# Designing a minibinder against a bacterial CENP-V/GFA domain-containing protein

The target is a CENP-V/GFA domain-containing protein from bacteria.

Target sequence: MTDQSVRMLAGRCLCGAVHFVVADEFRYAANCHCVDCRRTTGSAFKPFAGIERAKFTVTEGADHLQTYGEENAHNGRCGKCGSFLYSVVRDGDYVHVALGPLADEPTIRPSEHIFVGSKAPWYTINDELPQYWAHVAHGPPINR

Starting binder sequence: NRKEKYREVVEGVDRFLDENPGATKEEVYEKLEELMEEYGLFIEEDRLVLYDQVFKLMRRKAQ

Computed backbone of the complex, before any changes:
Amino acid sequence: MTDQSVRMLAGRCLCGAVHFVVADEFRYAANCHCVDCRRTTGSAFKPFAGIERAKFTVTEGADHLQTYGEENAHNGRCGKCGSFLYSVVRDGDYVHVALGPLADEPTIRPSEHIFVGSKAPWYTINDELPQYWAHVAHGPPINR
Amino acid sequence: NRKEKYREVVEGVDRFLDENPGATKEEVYEKLEELMEEYGLFIEEDRLVLYDQVFKLMRRKAQ
């Protein structure tokens, strides 16, 4: 149930074969417009949040996970319904959790758009968040 | 393996920079995207690593 010191967020794939929990302690969040995120989600962008890998746990259906990549660098999705769920990054130290599969609202909100260089031309960004051509570390926002 | 693919992609961008000294940052990143697709590098970590390595390469060659 509730951990009084740390709020836990539940998430799952579309079909319910895979469930996970993650601490409501995300370190950063962004909207990624890269071509891979668009293709793998079938969406204009992937909203995600990053956290230490130890704070993310698949609680049901690990045997239904389909991973693409290696132990410390992979994308994870439900192998039954195809829902994209997470990526393991930073040599295995962090996970980027897709926000859409969360059943509970995270405290964090995305603070920027990244890889806007490949933004879908049919989608219009309507917020005032900074927009980066690539990653935040690789140049100033293009919409100052 | 993945490390070898990363090295080959960065070397490909390095050659592109030598052959196209007036290339914009956008054009360099478009070349990077082409090479990532060619080498089958489609996971988020691949993108994070390679964009950082190419950014550093561009800074070194601009000196």

All structures and binding effects described here are computed, and would need confirming by experiment.

## Round 1

The predicted affinity of the Glu33→Leu/Arg47→Lys/Asp52→Tyr variant comes out far behind that of the parent sequence, here the starting binder. In binder helix 3, Lys47 still lies against target Cys34 and Phe115 but loses arginine's salt bridge to target Asp36. Leu33 gives up a glancing contact with target Val35, and Tyr52 reaches target Ala137. The missing bridge is a plausible cause, though the changes cannot be separated.

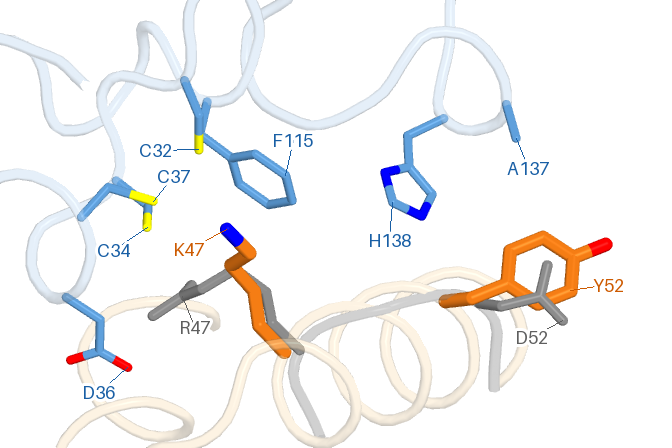
Arg47→Lys and Asp52→Tyr near target Cys34, Asp36, Phe115 and Ala137, with old side chains gray, new ones orange and target residues blue. Here and below, any dashes link polar atoms that lie close in one sampled model; a bond that most other predictions lack is treated as absent in the text.

## Round 2

The Tyr51→Gly variant seems, in the model, to bind less strongly than the parent sequence. The binder's tyrosine, also in helix 3, rests against target Phe115 and Ala134, whereas glycine only grazes target His138. Removing the ring probably uncovers a hydrophobic patch, and glycine may also loosen the helix.

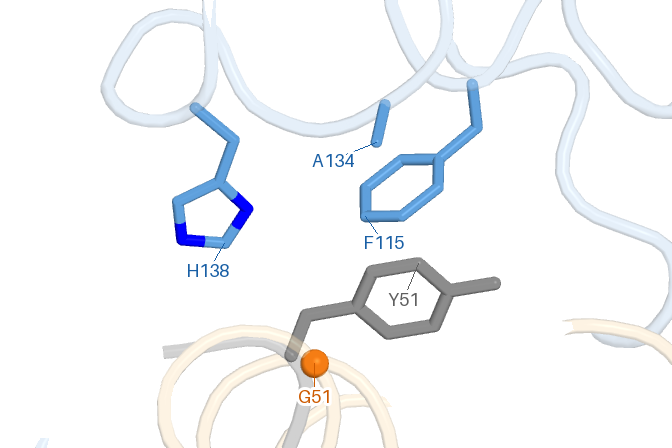
Tyr51→Gly beside target Phe115, Ala134 and His138.

## Round 3

Leu48→Met has essentially no effect on predicted binding, and the parent sequence stays. Both binder side chains touch target Val89, and the longer methionine also reaches target Arg90 and His96. Either hydrophobic residue appears adequate, with the extra reach bringing no evident benefit.

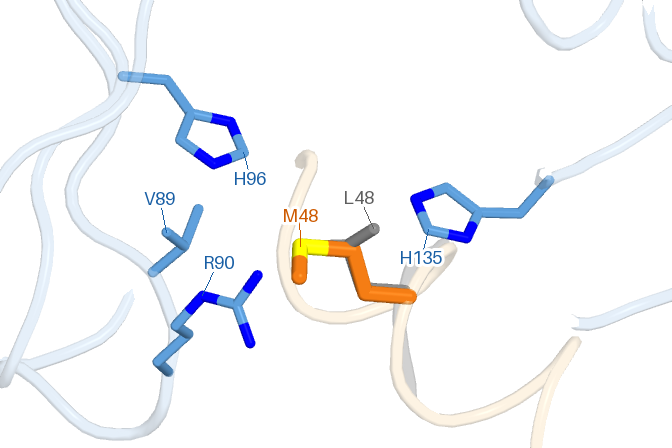
Leu48→Met beside target Val89, Arg90 and His96.

## Round 4

Against the target, the Ile43→His/Phe55→Ser variant is predicted to perform far worse than the parent sequence. Binder Ile43, in the loop before helix 3, nestles against target Tyr68, Gly69, Ala73 and Asn75. Histidine hydrogen-bonds to Asn75 and the target's His74 backbone but leaves Tyr68 and Gly69, and its binder neighbors Phe42 and Glu44 lose some packing. Ser55 only brushes target His138, where phenylalanine sat firmly. The new hydrogen bonds apparently cannot repay the combined loss of packing.

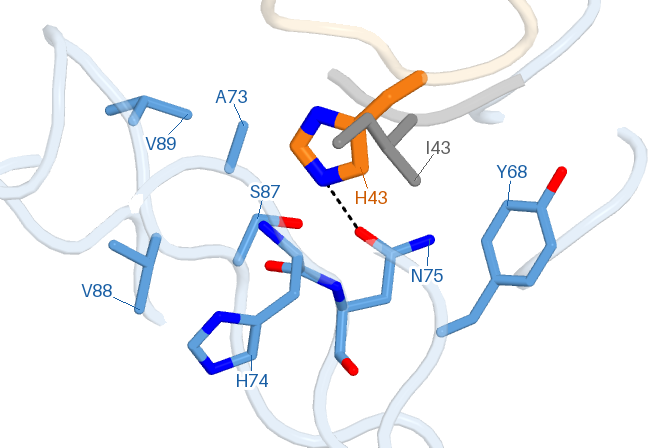
Ile43→His among target Tyr68, Ala73, His74 and Asn75.

## Round 5

The computed affinity of the Arg2→Lys/Glu44→Tyr variant falls behind that of the parent sequence. Binder Glu44, at the start of helix 3, forms a salt bridge with target Lys46 and hydrogen bonds with target Ser87 and His96. Tyrosine cannot stand in for that carboxylate and merely leans on His96, while binder Leu48 shifts from target Val89 to His135. In helix 1, Lys2 loses arginine's salt bridge to target Glu70, so either change could contribute.

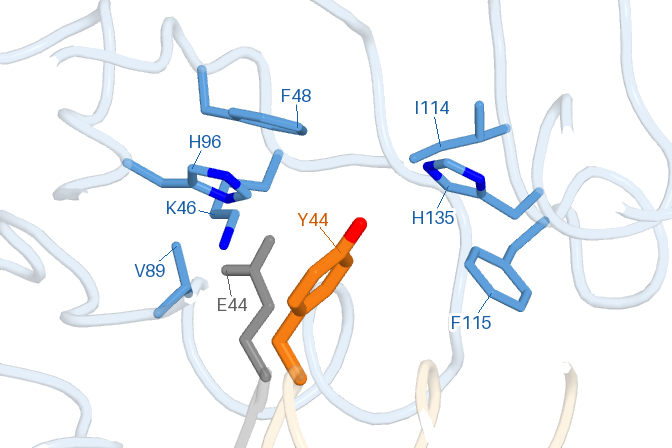
Glu44→Tyr near target Lys46, Val89 and His96.

## Round 6

It seems from the prediction that the Val28→Thr/Tyr29→Phe/Tyr51→Phe variant binds about as strongly as the parent sequence, which is retained. Binder position 28 has no lasting target contact either way. Phe29, in helix 2, still meets target Trp133, and Phe51 still covers target Phe115 and Ala134. The rings appear to maintain these contacts without their hydroxyls, although an even result could conceal offsetting effects.

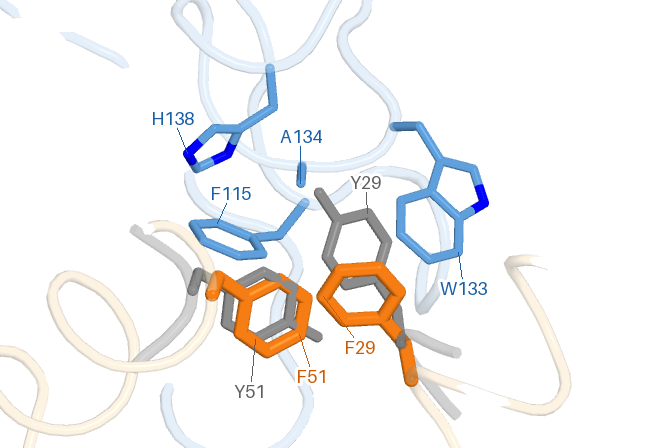
Tyr51→Phe and Tyr29→Phe beside target Phe115, Trp133 and Ala134.

## Round 7

Glu26→Ser/Glu33→Leu is computed to be unfavorable relative to the parent sequence. In binder helix 2, Glu26 lies along target Trp133, which the short serine scarcely reaches, and Leu33 again loses the light touch on target Val35. Binder Lys25 picks up Trp133 and binder Asp52 hydrogen-bonds to target His138, but these gains seem insufficient. Either substitution may be responsible.

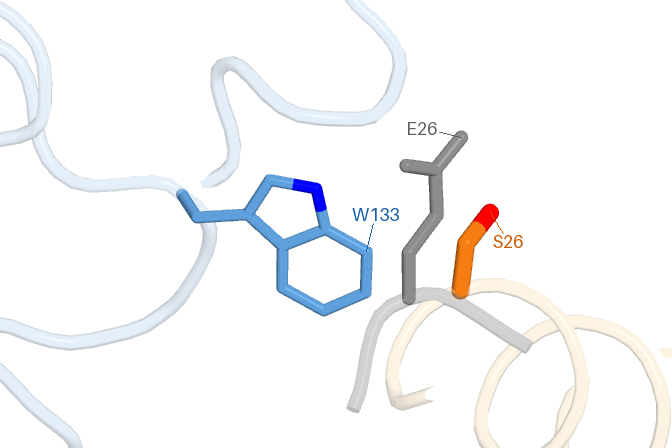
Glu26→Ser beside target Trp133.

## Round 8

The Tyr51→Phe variant is predicted to perform better against the target than the parent sequence, and takes its place. The binder's ring meets target Phe115 and Ala134 just as before, so the contacts alone do not explain the gain. Perhaps this nonpolar patch prefers a ring with no hydroxyl to desolvate. In hindsight, the accompanying changes in round 6 may have masked the benefit.

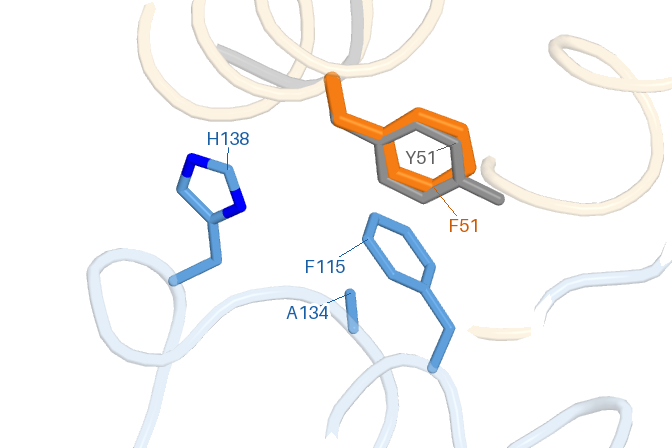
Tyr51→Phe beside target Phe115, Ala134 and His138.

## Round 9

Set against the new parent sequence, the Arg47→Asp/Phe51→Ser variant comes out far behind in predicted affinity. Binder Asp47 puts a negative charge beside target Asp36, where arginine made a salt bridge, and no longer touches target Cys34 or Phe115. Ser51 keeps a contact with Phe115 but loses target Ala134. Charge repulsion and reduced hydrophobic cover probably both count.

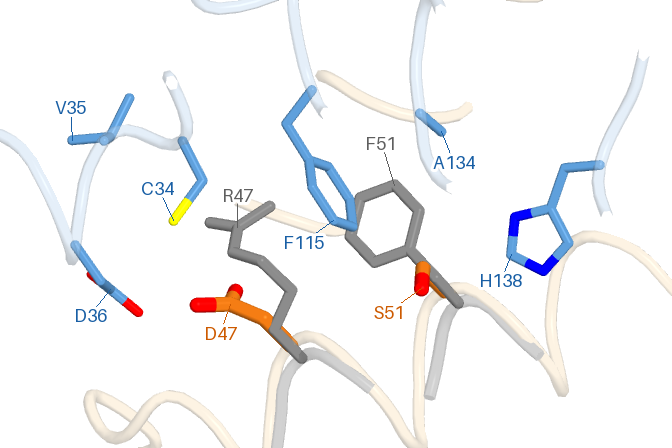
Arg47→Asp and Phe51→Ser near target Cys34, Asp36, Phe115 and Ala134.

## Round 10

The Arg47→Asn/Phe51→Glu/Phe55→Leu variant is expected to bind far less strongly than the parent sequence. The model cannot place this binder reliably, so its new contacts are unknown. From the parent structure, I infer that neutral Asn47 cannot replace the salt bridge to target Asp36, and that Glu51 brings charge to the nonpolar patch at target Phe115. Leu55 also removes the ring that meets target His138.

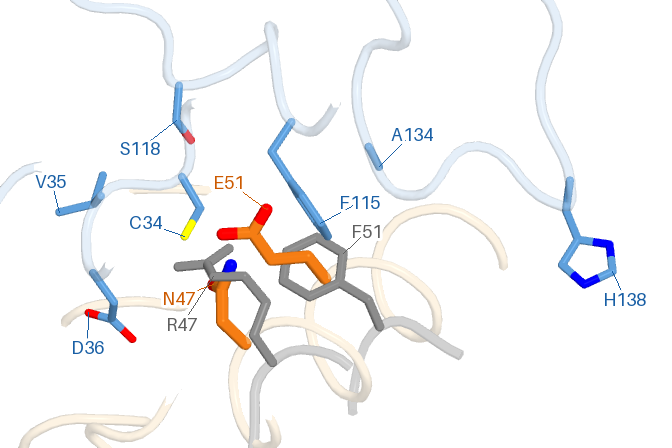
Arg47→Asn and Phe51→Glu with target Asp36, Phe115 and Ala134.

## Round 11

Arg47→Ile/Asp52→Asn/Phe55→Glu is strongly unfavorable in the prediction, compared with the parent sequence. Again there is no trustworthy bound arrangement to inspect. Binder Ile47 offers no positive charge to target Asp36, and positions 52 and 55 both alter the surface facing target His138. The result cannot be pinned on any single change.

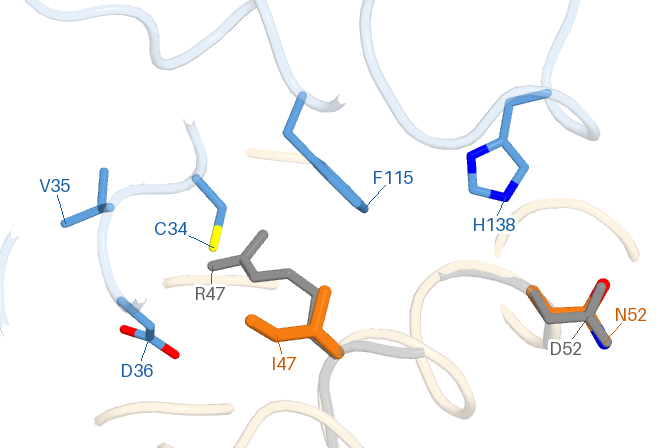
Arg47→Ile and Asp52→Asn with target Cys34, Asp36, Phe115 and His138.

## Round 12

Against the target, the modelled Glu33→Ser/Phe51→Gln/Phe55→Ile variant does far worse than the parent sequence. Its position on the target is uncertain. Binder Arg47 is still present, so it is apparently not enough by itself. Losing the helix 3 rings that cover target Phe115, Ala134 and His138 is a likely cause, though a contribution from Ser33 cannot be excluded.

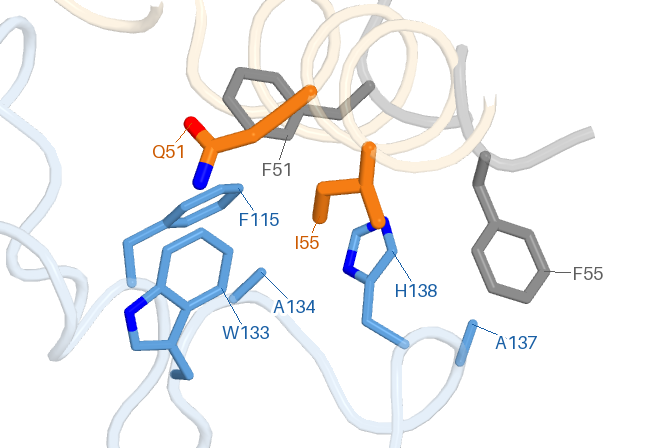
Phe51→Gln and Phe55→Ile with target Phe115, Ala134 and His138.

## Round 13

The predicted affinity of the Glu33→Val/Ile43→Thr variant lies far below that of the parent sequence. Binder Thr43 keeps target Tyr68 and Ala73 and trades Asn75 for His74, while Val33 makes no lasting contact. New salt bridges, from binder Arg2 to target Asp91 and binder Glu37 to target Arg39, do not rescue it. The contacts hardly explain so large a drop, but threonine may be too small and polar for this site.

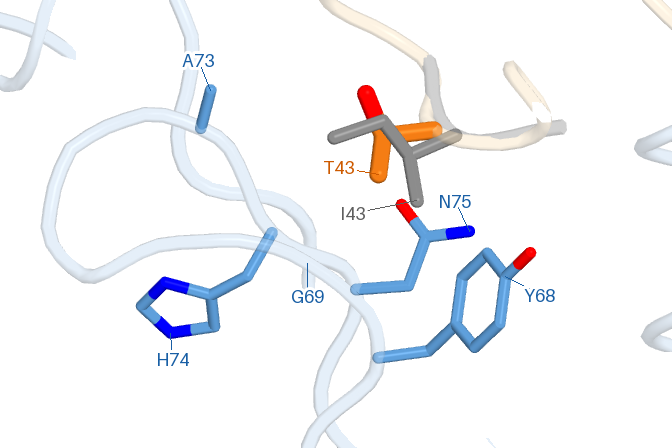
Ile43→Thr among target Tyr68, Ala73, His74 and Asn75.

## Round 14

In the model, the Ile43→Tyr variant seems to bind far less strongly than the parent sequence. The binder's tyrosine still touches target Tyr68 and Ala73, gaining Gly69 and losing Asn75. That modest exchange does not account for the result. Since this change is made alone, the position is evidently sensitive, and a bulky, rigid ring may fit less well than an aliphatic side chain.

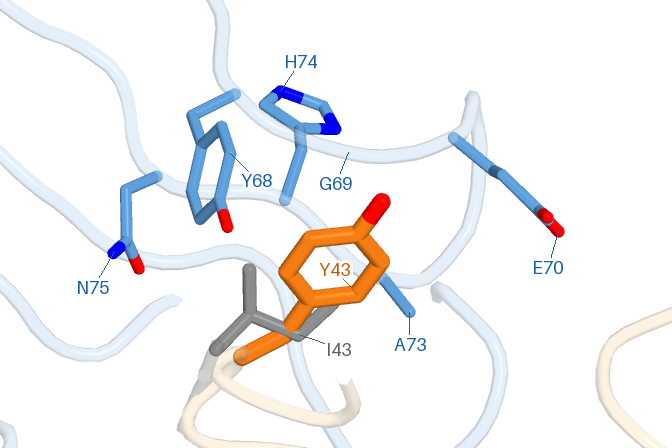
Ile43→Tyr among target Tyr68, Gly69, Ala73 and Asn75.

## Round 15

Glu44→Asp/Glu45→Asp/Arg47→Gln is predicted to be much less favorable than the parent sequence, and yields no dependable model of the complex. In the parent, binder Glu44 reaches target Lys46, Ser87 and His96, and binder Glu45 hydrogen-bonds to the backbone of target Arg90 and Asp91. Aspartate keeps the charge but is one methylene shorter and may fall short of these partners. Gln47 also removes the charge facing target Asp36, so length is not tested separately.

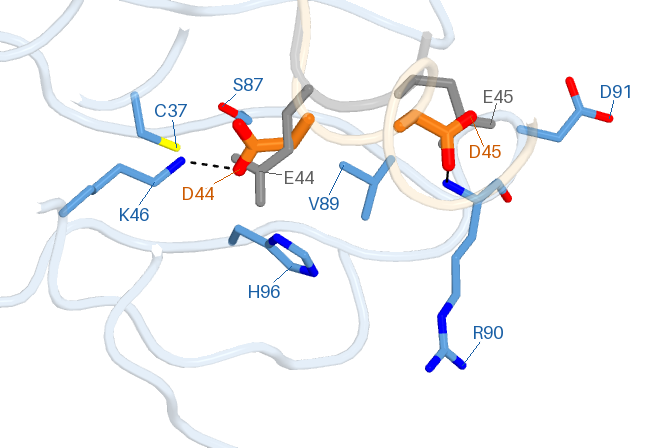
Glu44→Asp and Glu45→Asp with target Lys46, Ser87, Arg90, Asp91 and His96.

## Round 16

The Gly12→Glu/Ile43→Leu/Lys56→Glu variant is computed to outperform the parent sequence against the target, and all three changes are carried forward. Binder Leu43 contacts target Tyr68, Gly69 and Ala73, the same residues tyrosine touched, so any advantage there presumably lies in its size and aliphatic shape. Binder positions 12 and 56 make no persistent target contact, though replacing glycine could steady helix 1 and both glutamates shift the net charge. Which change helps is unresolved.

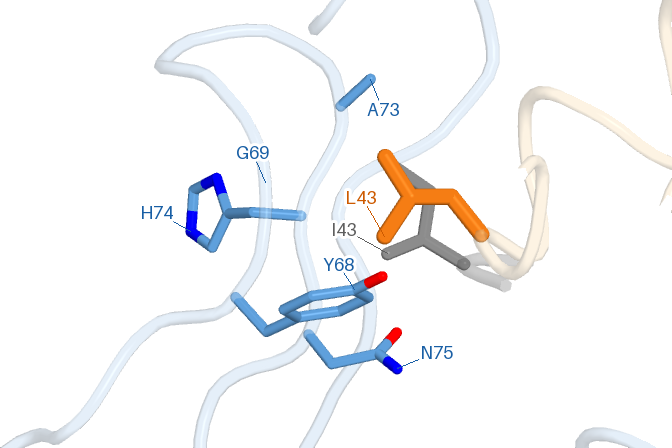
Ile43→Leu among target Tyr68, Gly69 and Ala73.

## Round 17

The predicted affinity of the Met36→Lys/Asp46→Ser variant comes out ahead, and it becomes the parent sequence. In binder helix 2, Met36 had no stable target contact, whereas Lys36 forms a salt bridge with the target's Asp36. Binder Ser46, like the aspartate before it, has no steady partner on the target. Binder Arg2 and Lys3 gain salt bridges to target Asp91, while binder Glu45 loses some packing. A better charge match with the target's acidic residues is a reasonable explanation, and both changes could contribute.

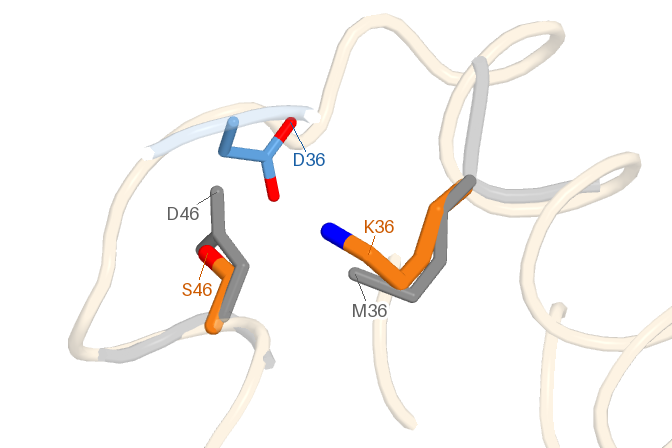
Met36→Lys and Asp46→Ser, shown with target Asp36.

## Round 18

The Phe42→Tyr/Leu48→Pro variant appears, by prediction, to bind far less strongly than the parent sequence, which is kept. In the binder's loop, Tyr42 makes firmer contact with target Tyr68, but Pro48 loses leucine's contact with target Val89. Proline also lacks a backbone NH and may distort helix 3, which carries much of the interface. That makes it the likelier culprit, although it is not tested alone.

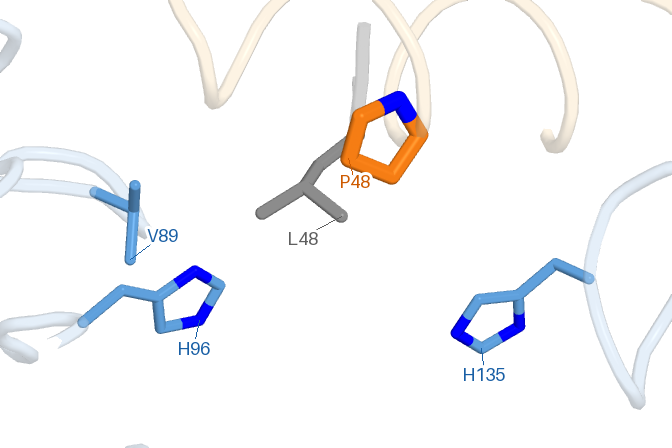
Leu48→Pro near target Val89, His96 and His135.

## The final design

The best design is the one from round 17, carrying Gly12→Glu/Met36→Lys/Ile43→Leu/Asp46→Ser/Tyr51→Phe/Lys56→Glu. It is predicted to bind far better than the starting binder, and its interface is modelled with confidence.

Final binder sequence: NRKEKYREVVEEVDRFLDENPGATKEEVYEKLEELKEEYGLFLEESRLVLFDQVFELMRRKAQ

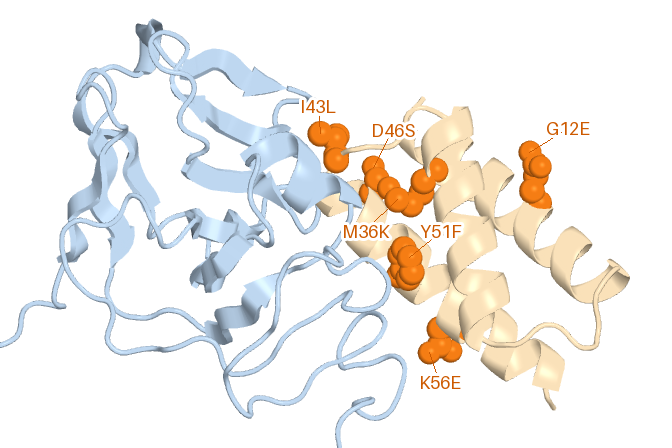
The final complex, with the target pale blue, the binder pale orange and side chains that differ from the start shown as orange spheres.

## What this target wants from a binder

The predictions favor an interface built on binder helix 3 and the loop before it. Position 43 does best with a medium-sized aliphatic side chain, leucine or isoleucine, against target Tyr68 and Ala73. Position 48 accepts leucine or methionine against target Val89. Phenylalanine is preferred at 51, over target Phe115 and Ala134, and the best designs keep another at 55, against target His138.

The favored polar contacts use long side chains. Binder Glu44 engages target Lys46, Ser87 and His96, binder Glu45 reaches the backbone of target Arg90 and Asp91, and binder Arg47 pairs with target Asp36, joined there by binder Lys36. Around this core, binder Arg2 and Lys3 face the acidic patch of target Glu70 and Asp91, while binder Glu26 and Tyr29 flank target Trp133.

The predictions argue against tyrosine at binder position 43 and glycine at 51, each tested alone. On weaker evidence from combined changes, they also disfavor replacing Arg47, especially with an acid, putting polar residues at 43 or 51, shortening Glu44 and Glu45, swapping Glu44 for a ring, removing the ring at 55, and placing proline at 48.